Side-chain changes in a minibinder against a fungal 2EXR domain-containing protein

The target was a 2EXR domain-containing protein from Leotiomycetes, and the sequence used may be just one domain of it. Its site lay mainly on helices and loops and mixed hydrophobic with acidic side chains. The binder had 68 residues and two helices.

Target sequence: MDAFKCFTKLPSELRIKIWKITFPEPRIVPIRFNRATQQYTSNTPPPAALHASIESRAVFLETYTNLILSPRHCSAVFVDLARETIYFDQLDCSPEGDLSLDLAHSPHADRILYVAIHAHVWDVLRMFRYEVLSEVNAMRNLRTLALVMSKDYDRGFQQRRIEYHGSESLIIDSESNTVGSELRDVQFAVENLRWELKHKLELQGGKGHVPNVQMWLL

Starting binder sequence: MTLEELIKIWEEKLEKFKKIKEELKKELKEVGDENSPEAEYLKIQIRTIARVIKYVEKFLKKRREELQ

Computed backbone of the complex, before any changes:
Amino acid sequence: MDAFKCFTKLPSELRIKIWKITFPEPRIVPIRFNRATQQYTSNTPPPAALHASIESRAVFLETYTNLILSPRHCSAVFVDLARETIYFDQLDCSPEGDLSLDLAHSPHADRILYVAIHAHVWDVLRMFRYEVLSEVNAMRNLRTLALVMSKDYDRGFQQRRIEYHGSESLIIDSESNTVGSELRDVQFAVENLRWELKHKLELQGGKGHVPNVQMWLL
Amino acid sequence: MTLEELIKIWEEKLEKFKKIKEELKKELKEVGDENSPEAEYLKIQIRTIARVIKYVEKFLKKRREELQ
Repeated sequence: MDAFKCFTKLPSELRIKIWKITFPEPRIVPIRFNRATQQYTSNTPPPAALHASIESRAVFLETYTNLILSPRHCSAVFVDLARETIYFDQLDCSPEGDLSLDLAHSPHADRILYVAIHAHVWDVLRMFRYEVLSEVNAMRNLRTLALVMSKDYDRGFQQRRIEYHGSESLIIDSESNTVGSELRDVQFAVENLRWELKHKLELQGGKGHVPNVQMWLL
Repeated sequence: MTLEELIKIWEEKLEKFKKIKEELKKELKEVGDENSPEAEYLKIQIRTIARVIKYVEKFLKKRREELQ
């Protein structure tokens, strides 16, 4: 029996379930801004269902959102906000150079649950902002905020993340004295951020939500 | 904004980071006890901003190459 003929004869409910089964595992989606096209982009390939047919695209768009950060700029990035992580891996991720302003005005801010930020990008953001967590505060339902150490930003679209919790050092294939110092500094940044968020919650009388702050090795 | 405008903004920020780093170094020299908590905190800040400066310099080098 020809599989194409069998598929088209299925009830629409079954065809929809089959398309959803083809969806990939949750990704970590780097968000960048292309200055030539003036739109948000990612080096992570879109799921195949987006392009397979009109029906598969319609099913895909029920699950994946065309991510809008700055409402004045287009986006080529599609993300399942319920499952996937938005990753700010480089400084050039904001059209006007202010990520917190983008997030504060994003129509999707309340739907963003999982965010990763490269540790060096985080350091830059913190150097300009005294005790202000405006980018974190804009995402009211944020569940996870991860600070990321990574050897290679262009590498694995499906690369498995490692959450670092231990007192033991991780040895990354690089010069150990430099890596060890950076690892400790990122651990310190994570602990400091946890403290700041807990302190802010206490000042607000315990009302609100605090994301789980993590350190990831990619 | 354009790539040229982005580069100019980050060049200005880089100069501010360099000034802050020098101010922190002066503060560290004024602390009499190099082993005090204040001295340790300043050393951490200086190390962190030094990495930020290097990261921004690398970012700018890449963006300038794309402009050409």

On the target, Leu91, Val121, Val124, Met127 and Phe128 provided nonpolar surface, while Asp92, Glu96, Asp123, Glu182 and Asp185 supplied negative charge. All structures and binding effects described here were computed and would need experiments to confirm them. Each trial made one change to the template, meaning the best design up to that point.

Trial 1. Tyr41Phe, in the binder's second helix, was expected to leave affinity essentially unchanged. Neither ring made steady contact with the target, so removing the hydroxyl apparently cost nothing at the interface. The starting design remained the template.

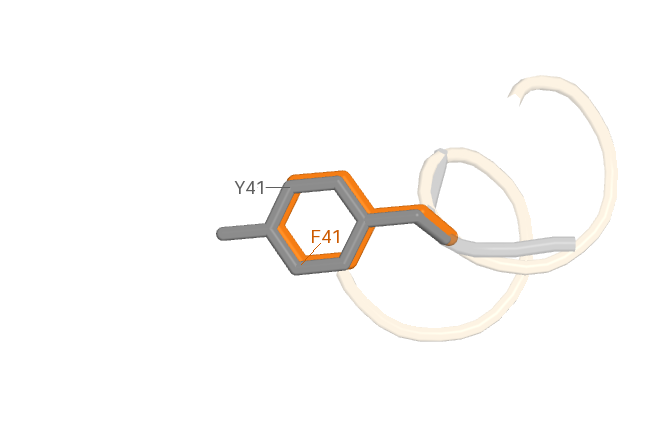
Close-up of Tyr41Phe, with the old side chain gray and the new one orange; target residues are blue in the close-ups, but none is near enough to appear here. The close-ups each come from a single predicted structure, whose polar contacts are dashed; some don't hold up in repeat predictions, and the text doesn't count them.

Trial 2. Lys13Arg, in the first helix, was expected to enhance affinity. Lysine had rested against the target's Phe128; arginine kept that contact and added a hydrogen bond to the backbone of Gly97, in a target loop. Its longer reach and additional hydrogen-bond donors probably let it span the gap between them. This design became the template.

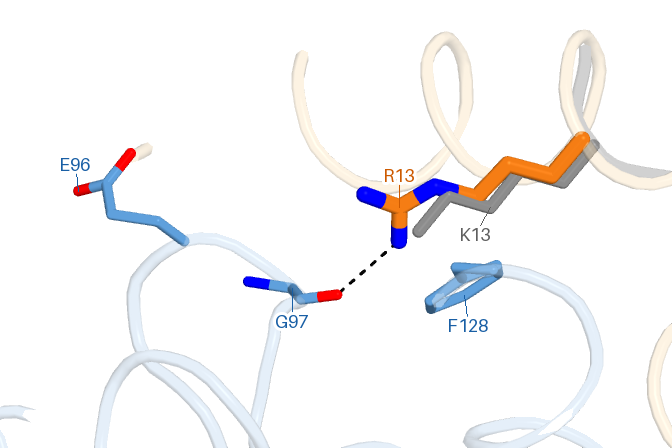
Lys13Arg with target residues Glu96, Gly97 and Phe128.

Trial 3. Phe59Tyr, late in the second helix, left expected affinity about the same. Tyrosine lay against the target's Leu91 and Asp92 as phenylalanine had, and its hydroxyl gained no hydrogen bond. Elsewhere, the backbone of binder Met1 lost hydrogen bonds to target Arg35, Gln38 and Pro95, with no evident penalty. The change was not kept.

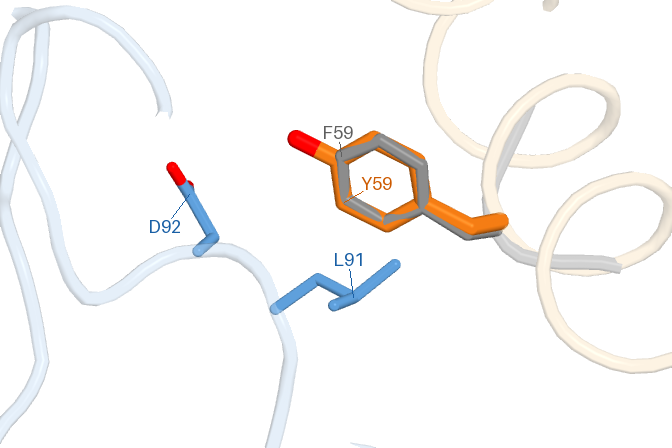
Phe59Tyr with target residues Leu91 and Asp92.

Trial 4. Arg47Glu, in the second helix, had little effect on expected affinity. Arginine had formed a salt bridge with the target's Asp185, whereas glutamate had no steady partner. Binder Met1, Tyr41 and Thr48 also lost contacts with target Glu96, Phe188 and Asp123, respectively. That even a charge reversal was tolerated suggested that the bridge contributed little. Arg47 stayed.

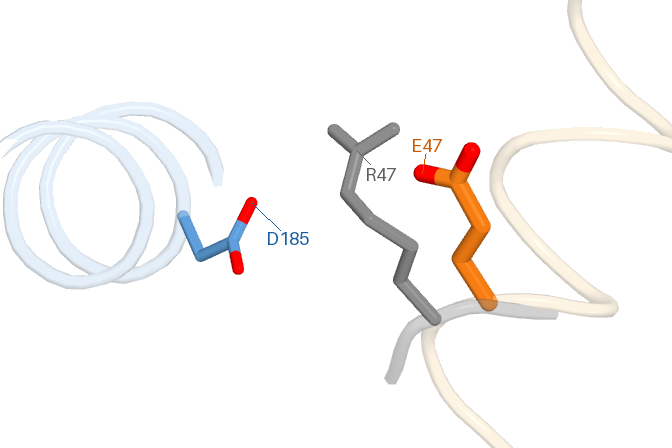
Arg47Glu with target residue Asp185.

Trial 5. Arg47Val was expected neither to enhance nor to reduce affinity. The short, nonpolar valine gave up the bridge to target Asp185, and binder Met1, Tyr41 and Thr48 lost the same contacts as with glutamate. Binder Arg51 gained a salt bridge to target Asp123, although the glutamate variant had fared similarly without it. The template stood.

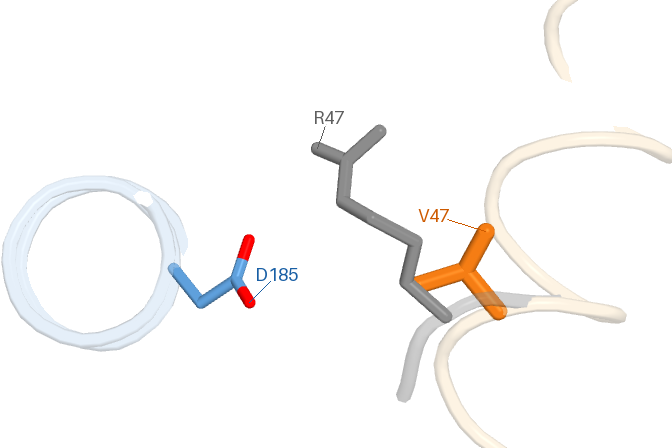
Arg47Val with target residue Asp185.

Trial 6. For Trp10Glu, in the first helix, no clear shift in affinity was expected. Tryptophan had covered the target's Leu91 and Val124, while glutamate touched only Leu91. Binder Thr48 and Val52 lost contact with target Asp123 and Val124, respectively, and binder Lys16 met Phe128. Trading a large aromatic group for a charge beside nonpolar surface is usually costly, and the contacts did not explain the tolerance. Trp10 was retained.

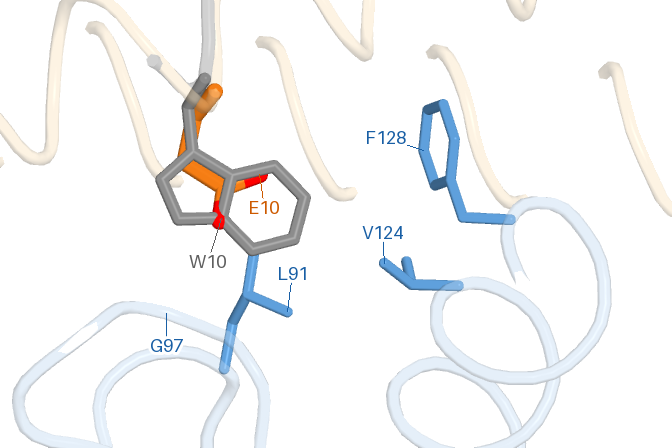
Trp10Glu with target residues Leu91, Gly97, Val124 and Phe128.

Trial 7. Arg47Ile gave an expected affinity similar to the template's. Isoleucine lost the bridge to target Asp185 and made no steady contact in its place. Binder Arg51 gained a bridge to target Asp123 but left Glu182, and the binder's Met1 and Tyr41 again parted from Glu96 and Phe188. With acidic and nonpolar replacements all tolerated, position 47 seemed to matter little. The change was set aside.

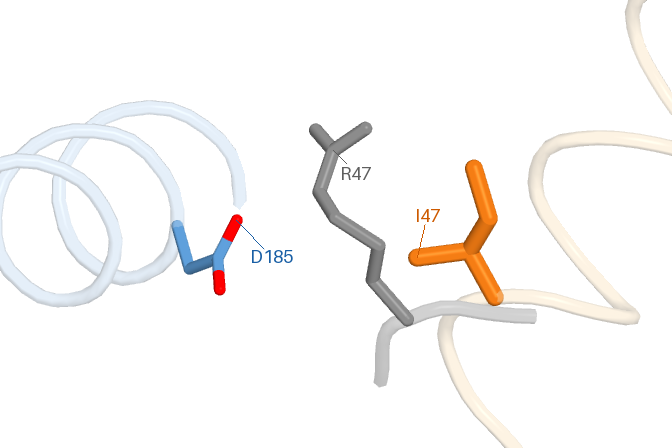
Arg47Ile with target residue Asp185.

Trial 8. With Thr48Arg, in the second helix, affinity was expected to hold steady. Arginine preserved threonine's contacts with the target's Asp123 and Met127 and added a salt bridge to Asp123. The charges were complementary, but the cost of stripping water from them and ordering a long side chain may have offset the gain. Thr48 stayed.

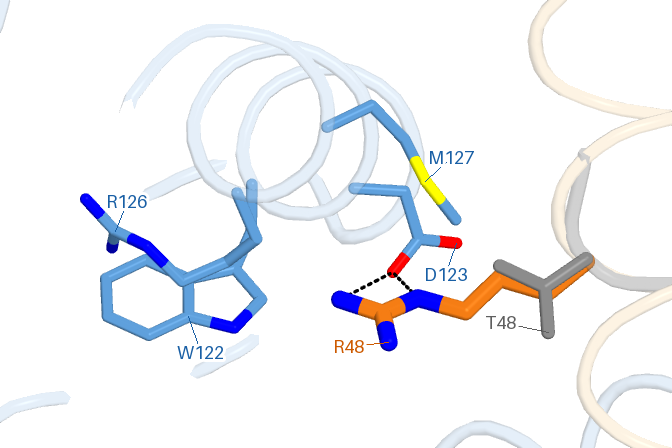
Thr48Arg with target residues Trp122, Asp123, Arg126 and Met127.

Trial 9. Tyr55Lys, in the second helix, was expected to reduce affinity. Tyrosine had lain against the target's Leu91, His120 and Val121; lysine no longer reached Val121. Binder Met1 also lost hydrogen bonds to target Pro95 and Glu96. A slender, charged chain probably covered this largely nonpolar patch less well than a broad ring. The template kept Tyr55.

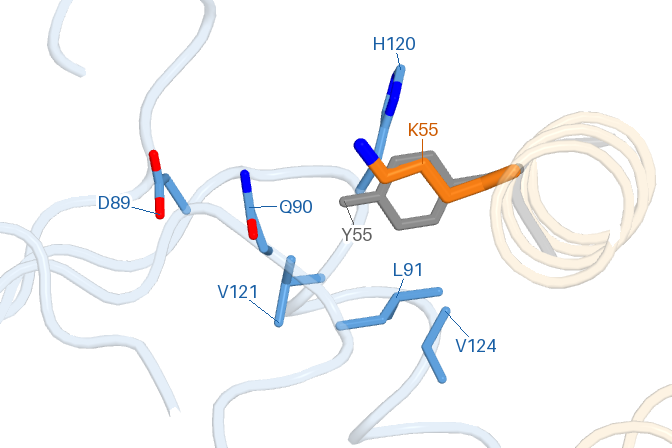
Tyr55Lys with target residues including Leu91, His120, Val121 and Val124.

Trial 10. Ile49Ala, in the second helix, was expected to enhance affinity. Alanine still touched the target's Met127, as isoleucine had, and Ile20 in the binder's first helix now reached Met127 too. Removing the branched side chain may have made room for the methionine to settle between the binder's helices. This design, carrying Lys13Arg + Ile49Ala, became the template.

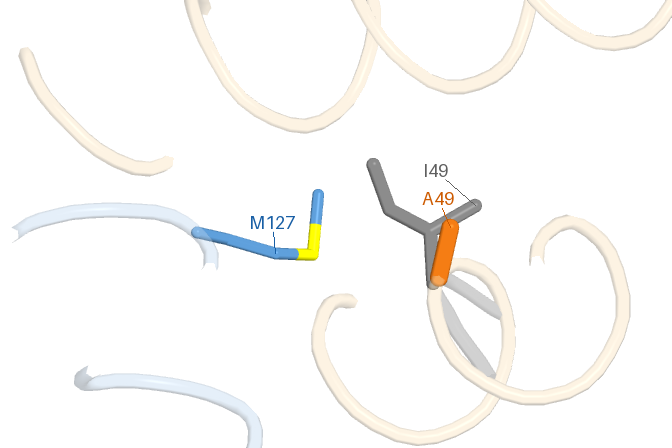
Ile49Ala with target residue Met127.

Trial 11. Phe17Tyr, in the first helix, reduced expected affinity. Tyrosine kept phenylalanine's contacts with the target's Val124, Met127 and Phe128 and added a hydrogen bond to the backbone of Val124. That bond evidently did not pay for the hydroxyl, which may have been too bulky or too polar for these hydrophobic surroundings. The change was dropped.

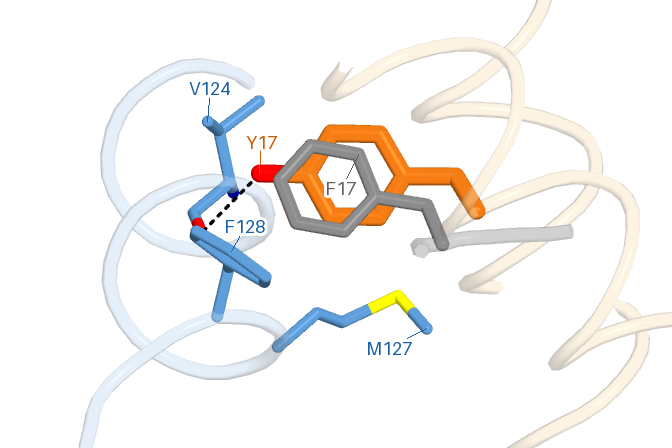
Phe17Tyr with target residues Val124, Met127 and Phe128.

Trial 12. Phe59Tyr, now made on the template containing Ala49, produced no appreciable difference in expected affinity. The ring stayed on the target's Leu91 but lost Asp92, while binder Trp10 gained contact with target Gly97. Binder Met1 again lost its hydrogen bonds to Arg35, Gln38 and Pro95. The hydroxyl offered no apparent advantage on either template, and Phe59 remained.

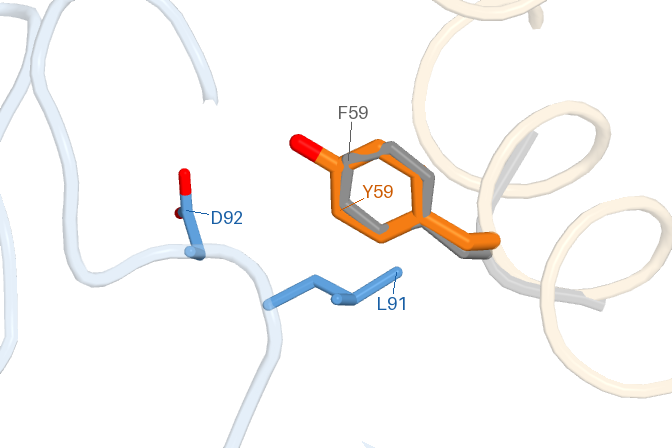
Phe59Tyr with target residues Leu91 and Asp92.

Trial 13. Thr48Val was expected to be neutral for affinity. Valine, similar in shape to threonine but lacking its hydroxyl, maintained the contact with target Asp123. Nearby, binder Arg51 gained a hydrogen bond to target Ser181 and a salt bridge to Glu182, while losing its packing against Asp185. Together with the arginine variant, this suggested that position 48 had no strong preference in polarity. The template was unchanged.

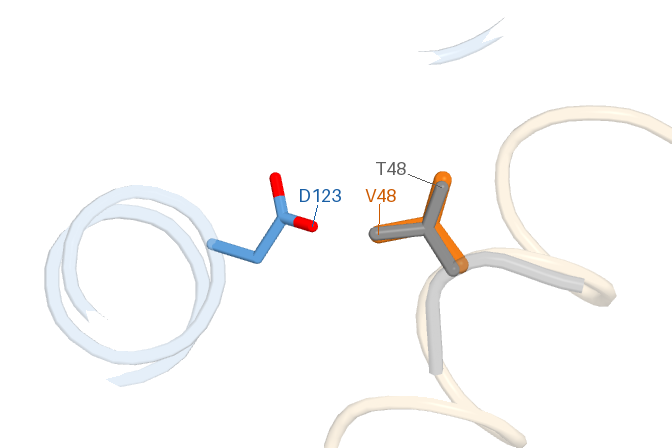
Thr48Val with target residue Asp123.

Trial 14. Tyr41Phe, repeated on the current template, left expected affinity much as it was. Unlike in the starting design, Tyr41 here touched the target's Phe188, and phenylalanine did the same. The ring alone appeared sufficient for this contact. The change was not carried forward.

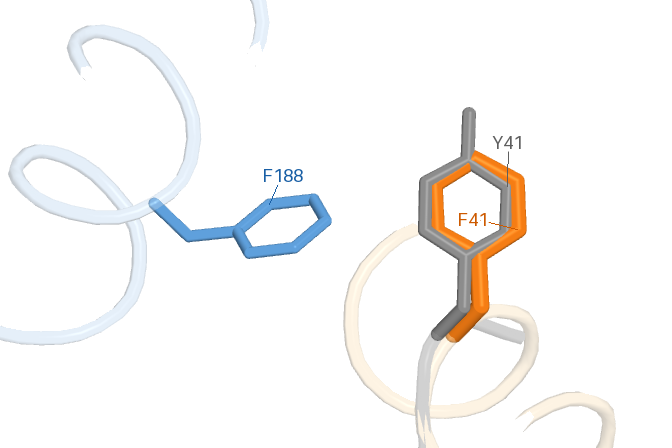
Tyr41Phe with target residue Phe188.

Trial 15. Phe17Trp was expected to reduce affinity sharply. Tryptophan met the target's Val124, Met127 and Phe128 just as phenylalanine had, but binder Ala49 and Val52 both lost contact with Met127. The larger ring probably disturbed the fit around that methionine. As tyrosine had also fared worse, the space seemed to suit nothing bigger than phenylalanine, which was kept.

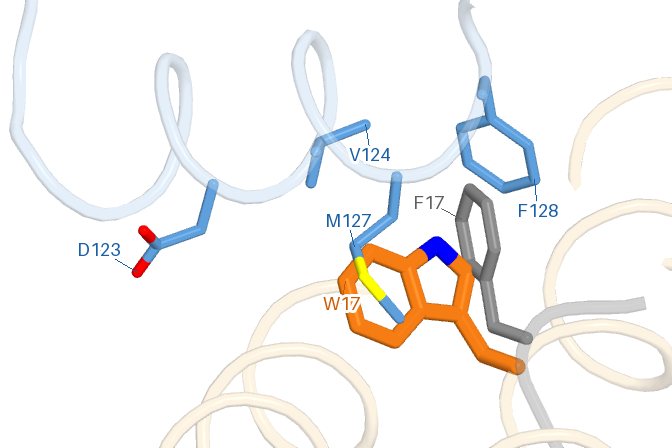
Phe17Trp with target residues Asp123, Val124, Met127 and Phe128.

Trial 16. Leu3Glu, near the start of the first helix, made little difference to expected affinity. Leucine had only grazed the target's Arg35, and glutamate lay near the like-charged Asp92. Binder Arg63 came close to Arg35, another like-charge pairing, while binder Met1 lost its hydrogen bond to Pro95 and Arg13 its contact with Phe128. Water may have screened the repulsions at this edge of the site. Leu3 stayed.

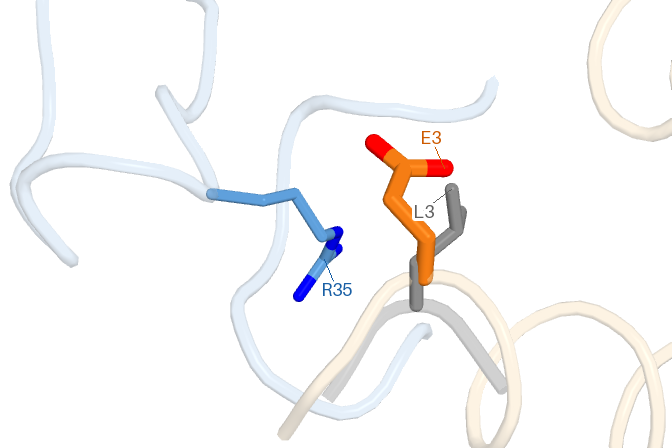
Leu3Glu with target residue Arg35.

Trial 17. For Val52Tyr, in the second helix, a large reduction in affinity was expected. Tyrosine touched the same target residues as valine: Asp123, Val124 and Met127. Binder Leu6 gained contact with target Asp92, but Ala49 lost Met127, as it had with Phe17Trp. The bulky ring probably crowded a closely fitted part of the interface. The template retained Val52.

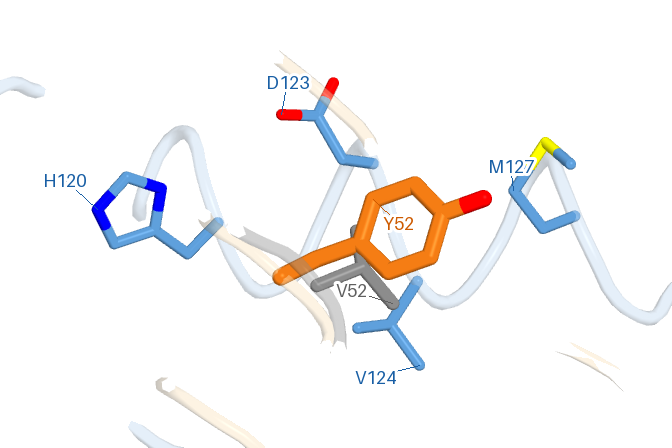
Val52Tyr with target residues His120, Asp123, Val124 and Met127.

Trial 18. Tyr55His was expected to reduce affinity. In this template, tyrosine spanned the target's Leu91, His120, Val121 and Val124, whereas histidine reached neither valine. Binder Trp10 also lost contact with Leu91. Like lysine, the smaller and more polar ring seemed unable to cover the nonpolar patch, and the change was discarded.

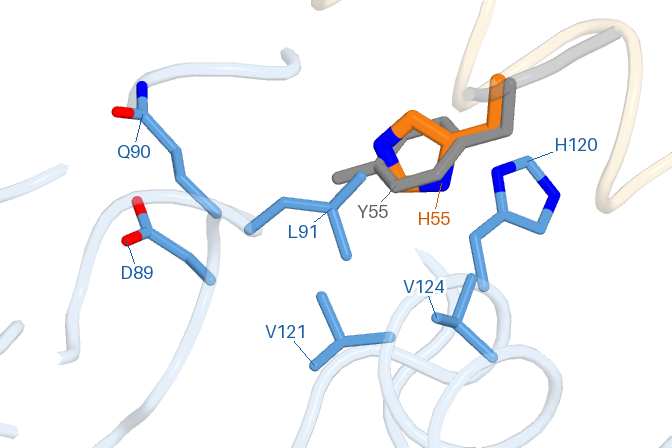
Tyr55His with target residues including Leu91, His120, Val121 and Val124.

The best design overall was Lys13Arg + Ile49Ala, from trial 10. Its interface was predicted with confidence, and it was expected to have much greater affinity than the starting design.

Final binder sequence: MTLEELIKIWEERLEKFKKIKEELKKELKEVGDENSPEAEYLKIQIRTAARVIKYVEKFLKKRREELQ

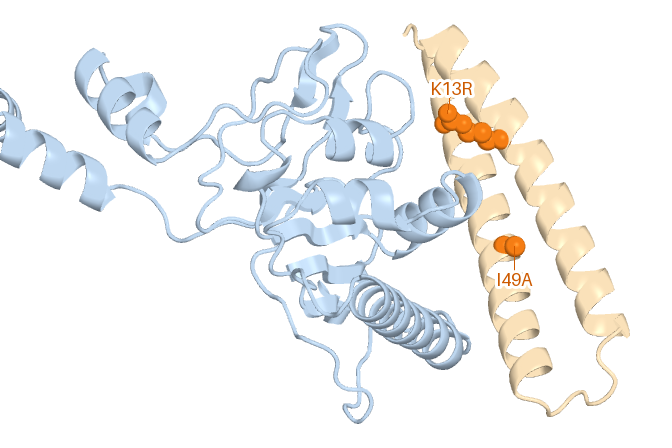
The whole final complex, with the target pale blue, the binder pale orange and the side chains that differ from the start as orange spheres.

The predictions favored a close hydrophobic fit around the target's Val124, Met127 and Phe128. On the binder, this meant phenylalanine at 17, compact valine at 52 and small alanine at 49, with Ile20 also meeting Met127. They favored tyrosine's broad ring at 55, across target Leu91, His120, Val121 and Val124, and arginine at 13, reaching the backbone of Gly97. Binder positions 3, 10, 41, 47, 48 and 59 tolerated the replacements tried, and neither removing the salt bridge at 47 nor adding one at 48 clearly altered expected affinity. The predictions argued against larger rings at 17, even with an added hydrogen bond, against extra bulk at 49 or 52, and against narrower or smaller polar side chains at 55.